# Nanobody replacements against a DUF4406 domain-containing protein

Our target is a bacterial DUF4406 domain-containing protein: MTTERTIYISLPISGRDPEEARQEADSVKHALSRQGYRPVSPFDICHGKHPQYADYICNDLRALADCDAIFMCQGWNASRGCRIEHKFAEEFGKRIIYQQAEE

We number each chain sequentially, and we start from this nanobody: EVQLVESGGGLVQAGGFLRLSCELRGSSFSRSAMAWFRQAPGKEREFVAGMLKKAKYAEFVKGRFTISRDNAKSTVYLQMSSLKPEDTAIYFCARTLAFGRLSDEDLYNYWGRGTQVTVSS

Here is the predicted structure of the unmutated complex.
């Protein structure tokens, strides 16, 4: 019996072209959906009218808390936000899946 | 808006050659995994070749086709030689920013309209 598997996409965003980051998240989301996951992109999350950096982190962690798993995109180790999300996932027992490098 | 524009298809005799081109517009080309798939009438779409850094080829290619890319032109190419009638198909360019198995059709979320290749006896 297949159980619904929600997965939060942890993708480096800071210091990047926002449109490129969104497009990367969209590709990851597509691939995960085809694998039977229900993906949550950081670009799907509402941060209110005038978000500060803390609003982004807190809202992203709120979304991650509701997911079964986290998907760590390439480059996550160099991203403070992704490292925070990774640590959260470790401490709260989320299944952690790492994006494979090029085949 | 992300767009893939294929060109270079046409009619060619068996043993001939063609070069297909696919230009990516509206997104980062250098970070894109690019692939060619093909579909003959009544058949399922199948992987031909793909590339991010290294090229991968379907077994049926057997050295006859070469995939390459030109980052300055945001274009991926498929150089086809020793063409056979069974290579007749619509050839589709596909693109993803995700990492994974390049031969997996489900990896790619952007697709061109396709270009017809017809190989006559």
């Amino acid at each position: 019996m297949t159980t619904e598997r929600t997965i939060y996409i942890s993708l480096p965003i800071s210091g990047r072209d926002p449109e490129e980051a969104r497009q990367e998240a969209d590709s990851v989301k597509h691939a995960l959906s085809r694998q039977g996951y229900r993906p949550v992109s950081p670009f799907d999350i509402c941060h209110g009218k005038h978000p500060q950096y803390a609003d982004y982190i807190c809202n992203d962690l709120r979304a991650l808390a509701d997911c079964d798993a986290i998907f760590m995109c390439q480059g996550w180790n160099a991203s403070r936000g992704c490292r925070i999300e990774h640590k959260f996932a470790e401490e709260f027992g989320k299944r952690i899946i790492y994006q494979q490098a090029e085949e | 808006e992300v767009q893939l524009v294929e060109s270079g298809g046409g009619l060619v005799q068996a043993g001939g050659f063609l070069r297909l081109s696919c230009e990516l517009r509206g997104s980062s080309f250098s970070r894109s995994a690019m692939a060619w798939f093909r579909q003959a009438p009544g058949k399922e779409r199948e992987f031909v070749a793909g590339m991010l850094k290294k090229a991968k080829y379907a077994e049926f290619v057997k050295g006859r086709f070469t995939i390459s890319r030109d980052n300055a032109k945001s274009t991926v190419y498929l150089q086809m030689s020793s063409l056979k009638p069974e290579d007749t198909a619509i050839y589709f360019c596909a693109r993803t920013l995700a990492f994974g198995r390049l031969s997996d059709e489900d990896l790619y979320n952007y697709w061109g309209r396709g270009t017809q290749v017809t190989v006559s006896s």

Every structure and every effect on binding here is a computed prediction, and none is measured.

## 1. L52G/Y108P

We begin with L52G/Y108P, and predicted affinity for the target worsens sharply. In the starting nanobody, L52 in CDR2 rests against target E102, and Y108 in CDR3 makes a backbone hydrogen bond to target H30. The variant has no reliable pose. Glycine removes a side chain, while proline constrains the backbone and lacks an amide hydrogen, so either could be responsible. The starting design remains the running best.

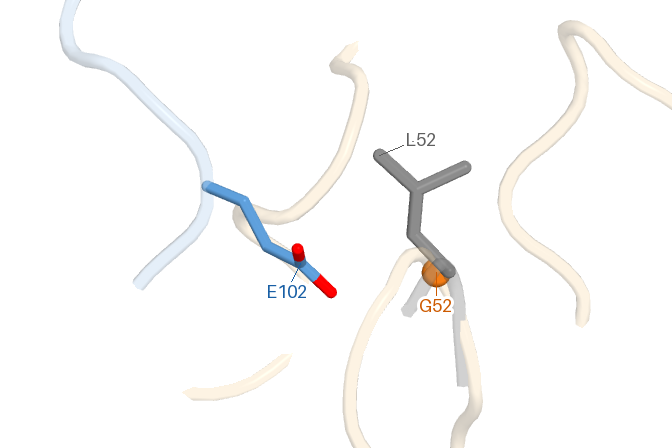
Here is L52G near target E102, laid onto the earlier design's pose, with old side chains in gray, new ones in orange and target residues in blue. In every panel, a dashed line is a polar contact in that particular model; the discussion ignores those that don't recur across predictions.

## 2. L102T/N109D

The modeled complex suggests that L102T/N109D, versus the running best, tightens binding. In CDR3, L102 only brushes target E103, and threonine stays peripheral, near target E102 and E103. Binder D109 does what the asparagine did, hydrogen bonding to target S27 and lying against target S27 and H30. Its negative charge may suit that histidine, but we cannot separate the two replacements. We carry both forward.

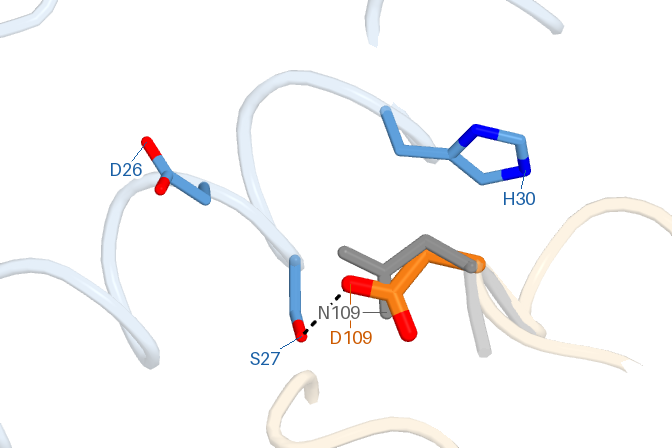
We see N109D with target D26, S27 and H30.

## 3. R101H/D106W

Judged against the running best, R101H/D106W confers diminished predicted binding. Binder D106 in CDR3 forms a salt bridge with target R34 and a backbone hydrogen bond to target H30. Tryptophan gives up both and leans on target A31, R34 and Q35. That packing may be a poor trade for a charge pair, although binder position 101, marginal with either side chain, could also contribute. We keep neither.

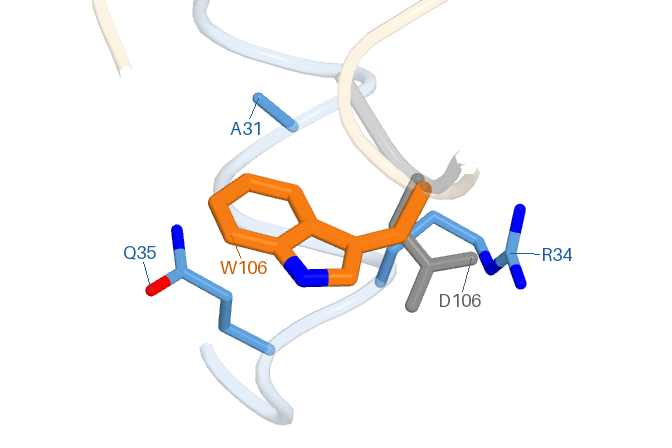
This is D106W with target A31, R34 and Q35.

## 4. G100S/L107R

For G100S/L107R, predicted binding is much lower. Both CDR3 residues start at the fringe, G100 by target Q100 and E102, and L107 by target H30 and A31. Afterward, the nanobody cannot be placed with confidence, which such light contacts hardly explain. Perhaps the loop needs glycine's flexibility, or arginine is unwelcome near target R34. We discard the pair.

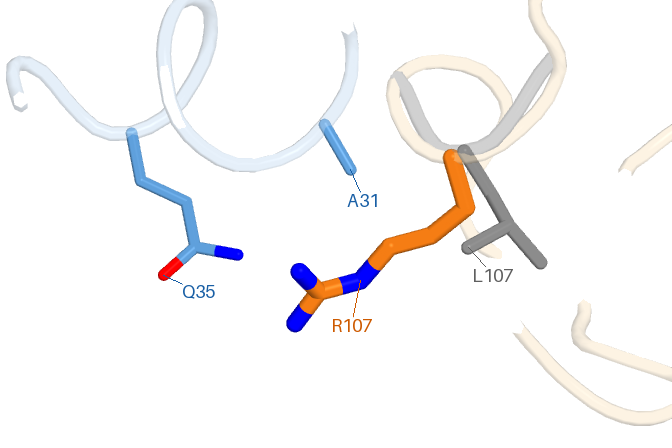
L107R appears with target A31 and Q35.

## 5. R31E

Engineered into the running best, R31E is predicted to loosen binding greatly. Binder R31, in CDR1, forms salt bridges with E20 and E24 on the target helix, despite lying near the positive target R16. With glutamate, no dependable pose emerges. This is a single replacement, and the likely explanation is that it turns attraction to two acidic residues into repulsion. Arginine stays.

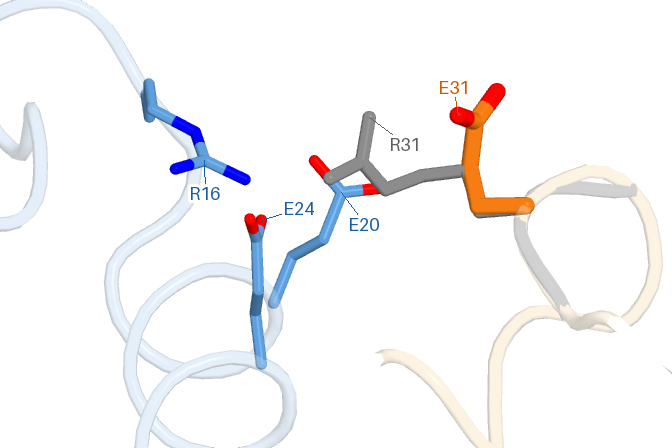
R31E is laid onto the earlier design's pose, beside target R16, E20 and E24.

## 6. K53N/K54Y

Now take K53N/K54Y: predicted affinity falls steeply. Both CDR2 lysines only graze target E103. In the variant, N53 makes a backbone hydrogen bond to target E102, and Y54 skims target E102 and E103.

The contacts of CDR3 shift too. Binder T96 gains a hydrogen bond to target S27, binder A98 gains a backbone one to target Q99, and binder F99 trades target Q74 for A31. So new hydrogen bonds need not mean a better design. Losing positive charge beside the target's acidic tail may outweigh them, and we retain the lysines.

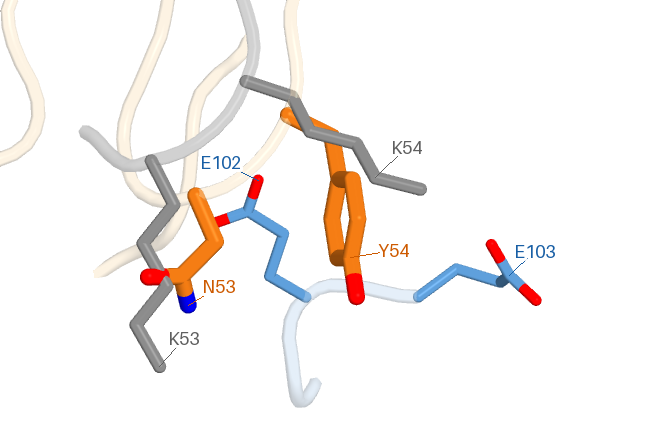
Here are K53N/K54Y and target E102 and E103.

## 7. D106Y

Modeling suggests that D106Y loosens binding substantially relative to the running best. Tyrosine cannot reproduce the aspartate's salt bridge to target R34, and the variant finds no convincing pose. This time the CDR3 position changes alone, which strengthens our suspicion from the tryptophan variant that a small acidic side chain suits this spot better than an aromatic one. We keep D106.

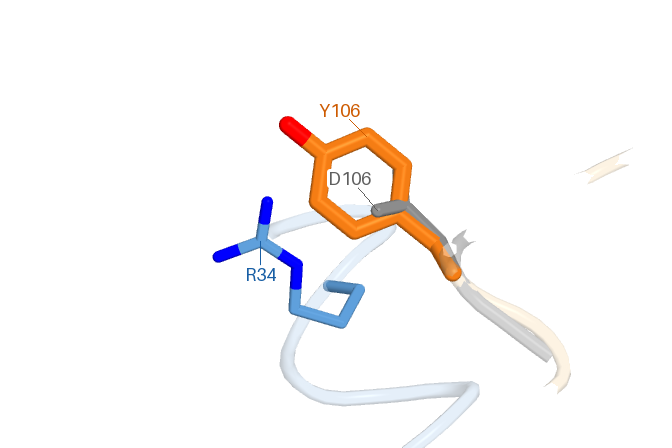
D106Y is overlaid on the earlier design's pose, next to target R34.

## 8. R31K/F99M

Compared with the running best, R31K/F99M confers improved predicted binding. In CDR1, lysine keeps the salt bridge to target E20, loses the one to target E24, and in this model is no longer close to target R16. In CDR3, methionine lies against target Q74 and Q99, just as phenylalanine did. Less repulsion or a more adaptable side chain could explain the gain, but neither is isolated. Both join the running best.

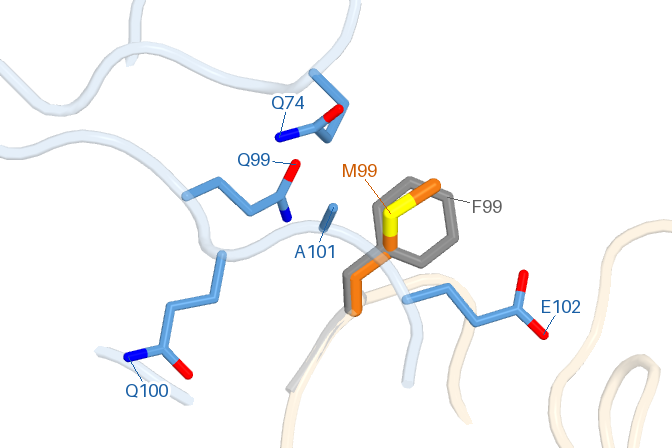
F99M is shown with target Q74, Q99, Q100, A101 and E102.

## 9. A98D/D106T

For A98D/D106T, computed binding is far lower. In CDR3, A98 nestles against target S27 and V28, while D106 pairs with target R34. The variant's pose is too uncertain to read. We can infer two possible costs: a charged group crowds a place that held a methyl, and neutral threonine cannot form the salt bridge. Neither replacement goes forward.

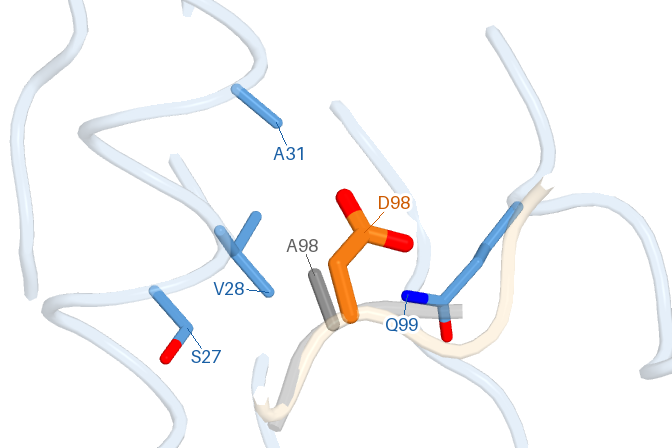
A98D is laid onto the earlier design's pose, among target S27, V28, A31 and Q99.

## 10. S27N

Introduced into the running best, S27N is expected to loosen binding. This is the nanobody's own S27, in CDR1, and both serine and asparagine hydrogen bond to target Q23. What disappears is next door: the backbone hydrogen bond from binder G26 to the same glutamine. The longer side chain may nudge the loop out of position, so we stay with serine.

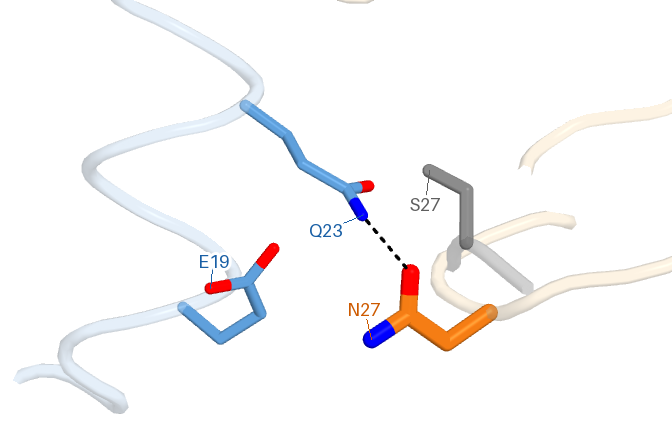
We see the binder's S27N with target E19 and Q23.

## 11. M99F/D109V

Next comes M99F/D109V, and predicted affinity worsens markedly, leaving no trustworthy pose. Binder M99, which contacts target Q74 and Q99, reverts to the phenylalanine that earlier designs accommodated. Suspicion therefore falls more on valine, whose nonpolar side chain cannot hydrogen bond where binder D109 meets target S27 and H30. That remains an inference, since the two change together. The running best stands.

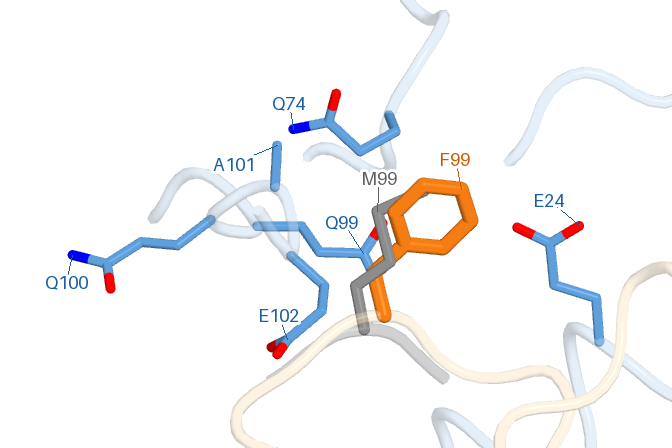
M99F appears with target E24, Q74 and Q99 through E102.

## 12. L97I

The prediction for L97I, versus the running best, is much looser binding. Binder L97 in CDR3 sits against target Q23 and E24 and makes a backbone hydrogen bond to target S27. Isoleucine is the same size, yet it yields no reliable pose. Shape probably matters here, since branching closer to the backbone could disturb both the packing and the hydrogen bond. Leucine stays.

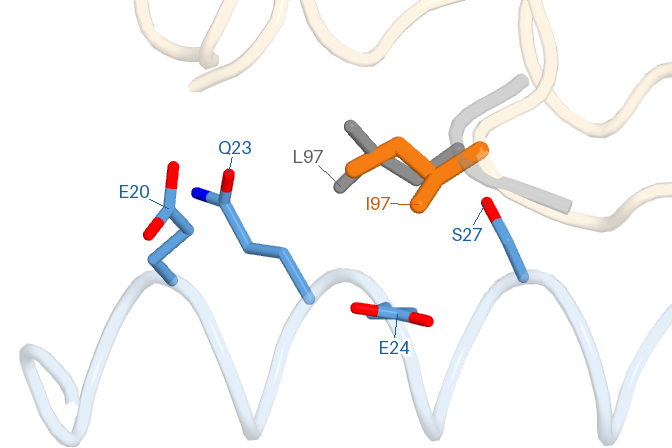
This is L97I with target E20, Q23, E24 and S27.

## 13. L52Y/L97F

Judged against the running best, L52Y/L97F confers greatly diminished binding in the model. Tyrosine in CDR2 still rests on target E102. Phenylalanine in CDR3 retains leucine's packing against target Q23 and E24, along with the backbone hydrogen bond to target S27. The contacts don't explain the loss, though either ring might fit less comfortably. We keep both leucines.

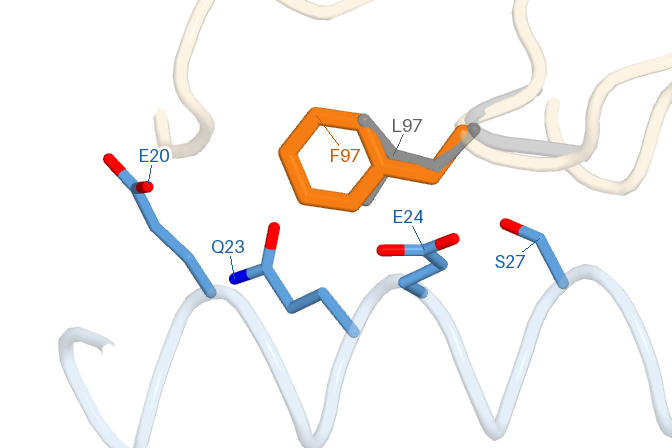
L97F is shown beside target E20, Q23, E24 and S27.

## 14. S27L/K31H

For S27L/K31H, expected binding is much lower, and the nanobody has no settled position. Both replacements alter polar contacts in CDR1. Leucine lacks a hydroxyl where serine hydrogen bonds to target Q23, and histidine, mostly uncharged at neutral pH, is a poor substitute for lysine opposite target E20. Either could unseat the loop, and we take neither.

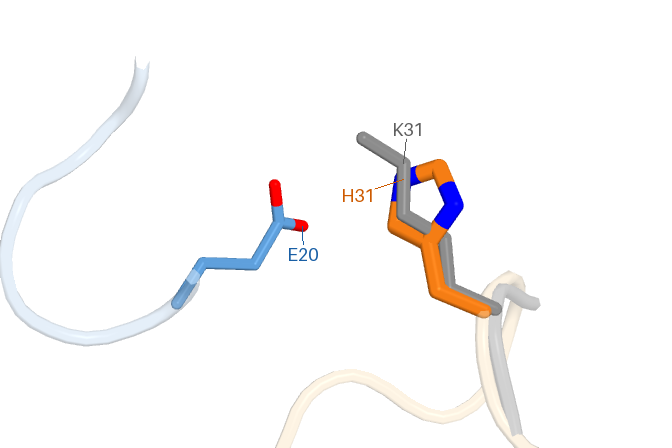
K31H is overlaid on the earlier design's pose, near target E20.

## 15. M99R

Engineered into the running best, M99R is predicted to tighten binding. At this CDR3 position, methionine contacts target Q74 and Q99, whereas arginine keeps only the latter, so the contacts alone don't account for the gain. One possibility is longer-range attraction to the acidic target E102 and E103, although no salt bridge appears. We carry arginine forward.

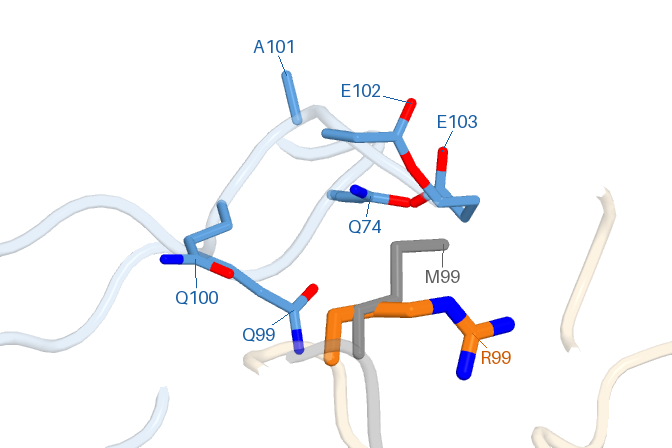
Here is M99R with target Q74 and Q99 through E103.

## 16. S28H/T96L

We turn to S28H/T96L, where predicted affinity drops sharply. Binder S28 in CDR1 now only brushes target E20 and Q23, and binder T96 in CDR3 just reaches target S27. With larger side chains, the complex cannot be modeled confidently. These positions may have little spare room, or may help shape their loops. We leave both as they were.

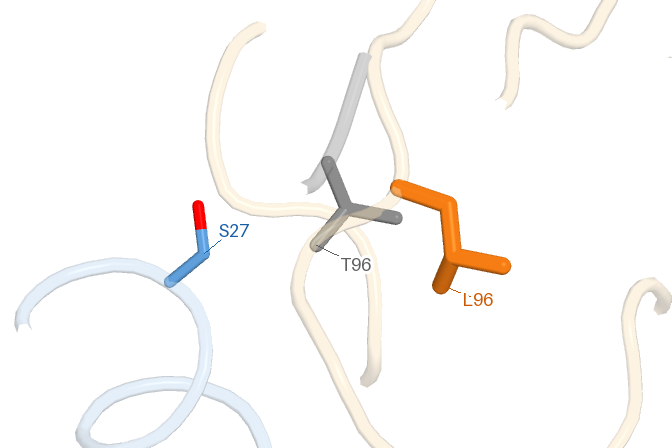
T96L is laid onto the earlier design's pose, by target S27.

## 17. G26A/L97F

The modeled complex suggests that G26A/L97F binds far more loosely than the running best. In CDR1, alanine loses glycine's backbone hydrogen bond to target Q23 and makes no consistent contact. In CDR3, phenylalanine again preserves leucine's contacts. Binder K31, which lies near target R16 in the running best, moves clear of that like charge without rescuing the variant. The lost hydrogen bond and the bulky ring are both plausible causes, and we adopt neither replacement.

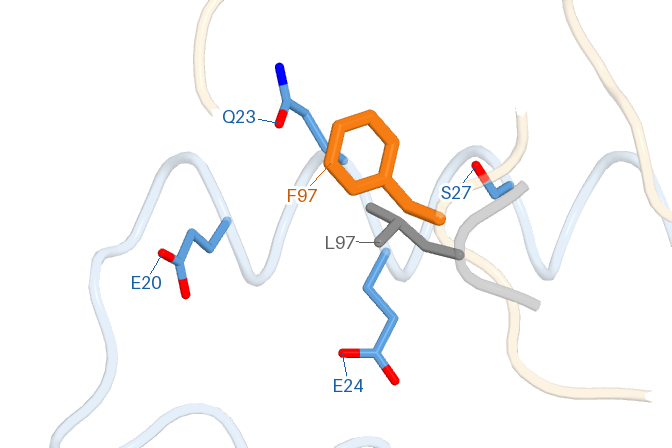
We see this variant's L97F with target E20, Q23, E24 and S27.

## 18. L107S

Set against the running best, L107S confers much weaker predicted binding. Leucine and serine alike make only glancing contact with target H30 and A31, so the interface offers no clear explanation. Leucine may instead support the fold of CDR3, which would also fit the earlier variant containing L107R. We keep it.

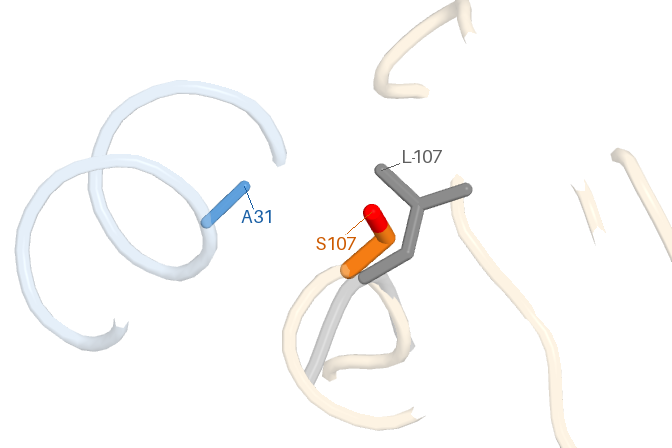
L107S appears beside target A31.

## What this target wants from a binder

The best design overall carries R31K/F99R/L102T/N109D. Its interface is confidently modeled, and it is predicted to bind far better than the start.

Here is its sequence: EVQLVESGGGLVQAGGFLRLSCELRGSSFSKSAMAWFRQAPGKEREFVAGMLKKAKYAEFVKGRFTISRDNAKSTVYLQMSSLKPEDTAIYFCARTLARGRTSDEDLYDYWGRGTQVTVSS

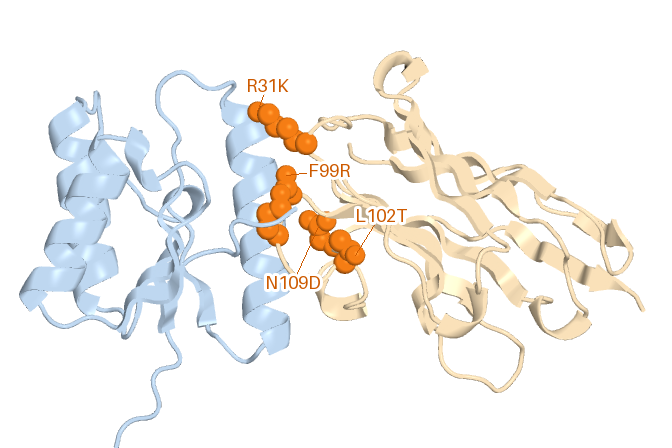
This is the whole final complex, with the target in pale blue, the binder in pale orange and the side chains of R31K/F99R/L102T/N109D as orange spheres.

The predictions favor a binder that matches the charges along the target helix: a positive side chain at binder position 31 for target E20, and aspartate at binder position 106 for target R34. Between them, they favor a close fit from CDR3, with L97 against target Q23 and E24 and the small A98 against target S27 and V28. In CDR1, the compact G26 and S27 hydrogen bond to target Q23.

They also favor a polar residue at binder position 109, here aspartate, facing target S27 and H30, with the backbone hydrogen bond from binder Y108 to target H30 alongside. At binder position 99, against target Q99, arginine is preferred to methionine, the only gain we can assign to a single replacement.

As for what to avoid in the binder, single replacements argue against glutamate at 31, tyrosine at 106, isoleucine at 97, asparagine at 27 and serine at 107. Paired replacements add less certain warnings against phenylalanine at 97, removing the CDR2 lysines and enlarging small loop residues. Even where a residue hardly meets the target, replacing it can cost a great deal of predicted binding.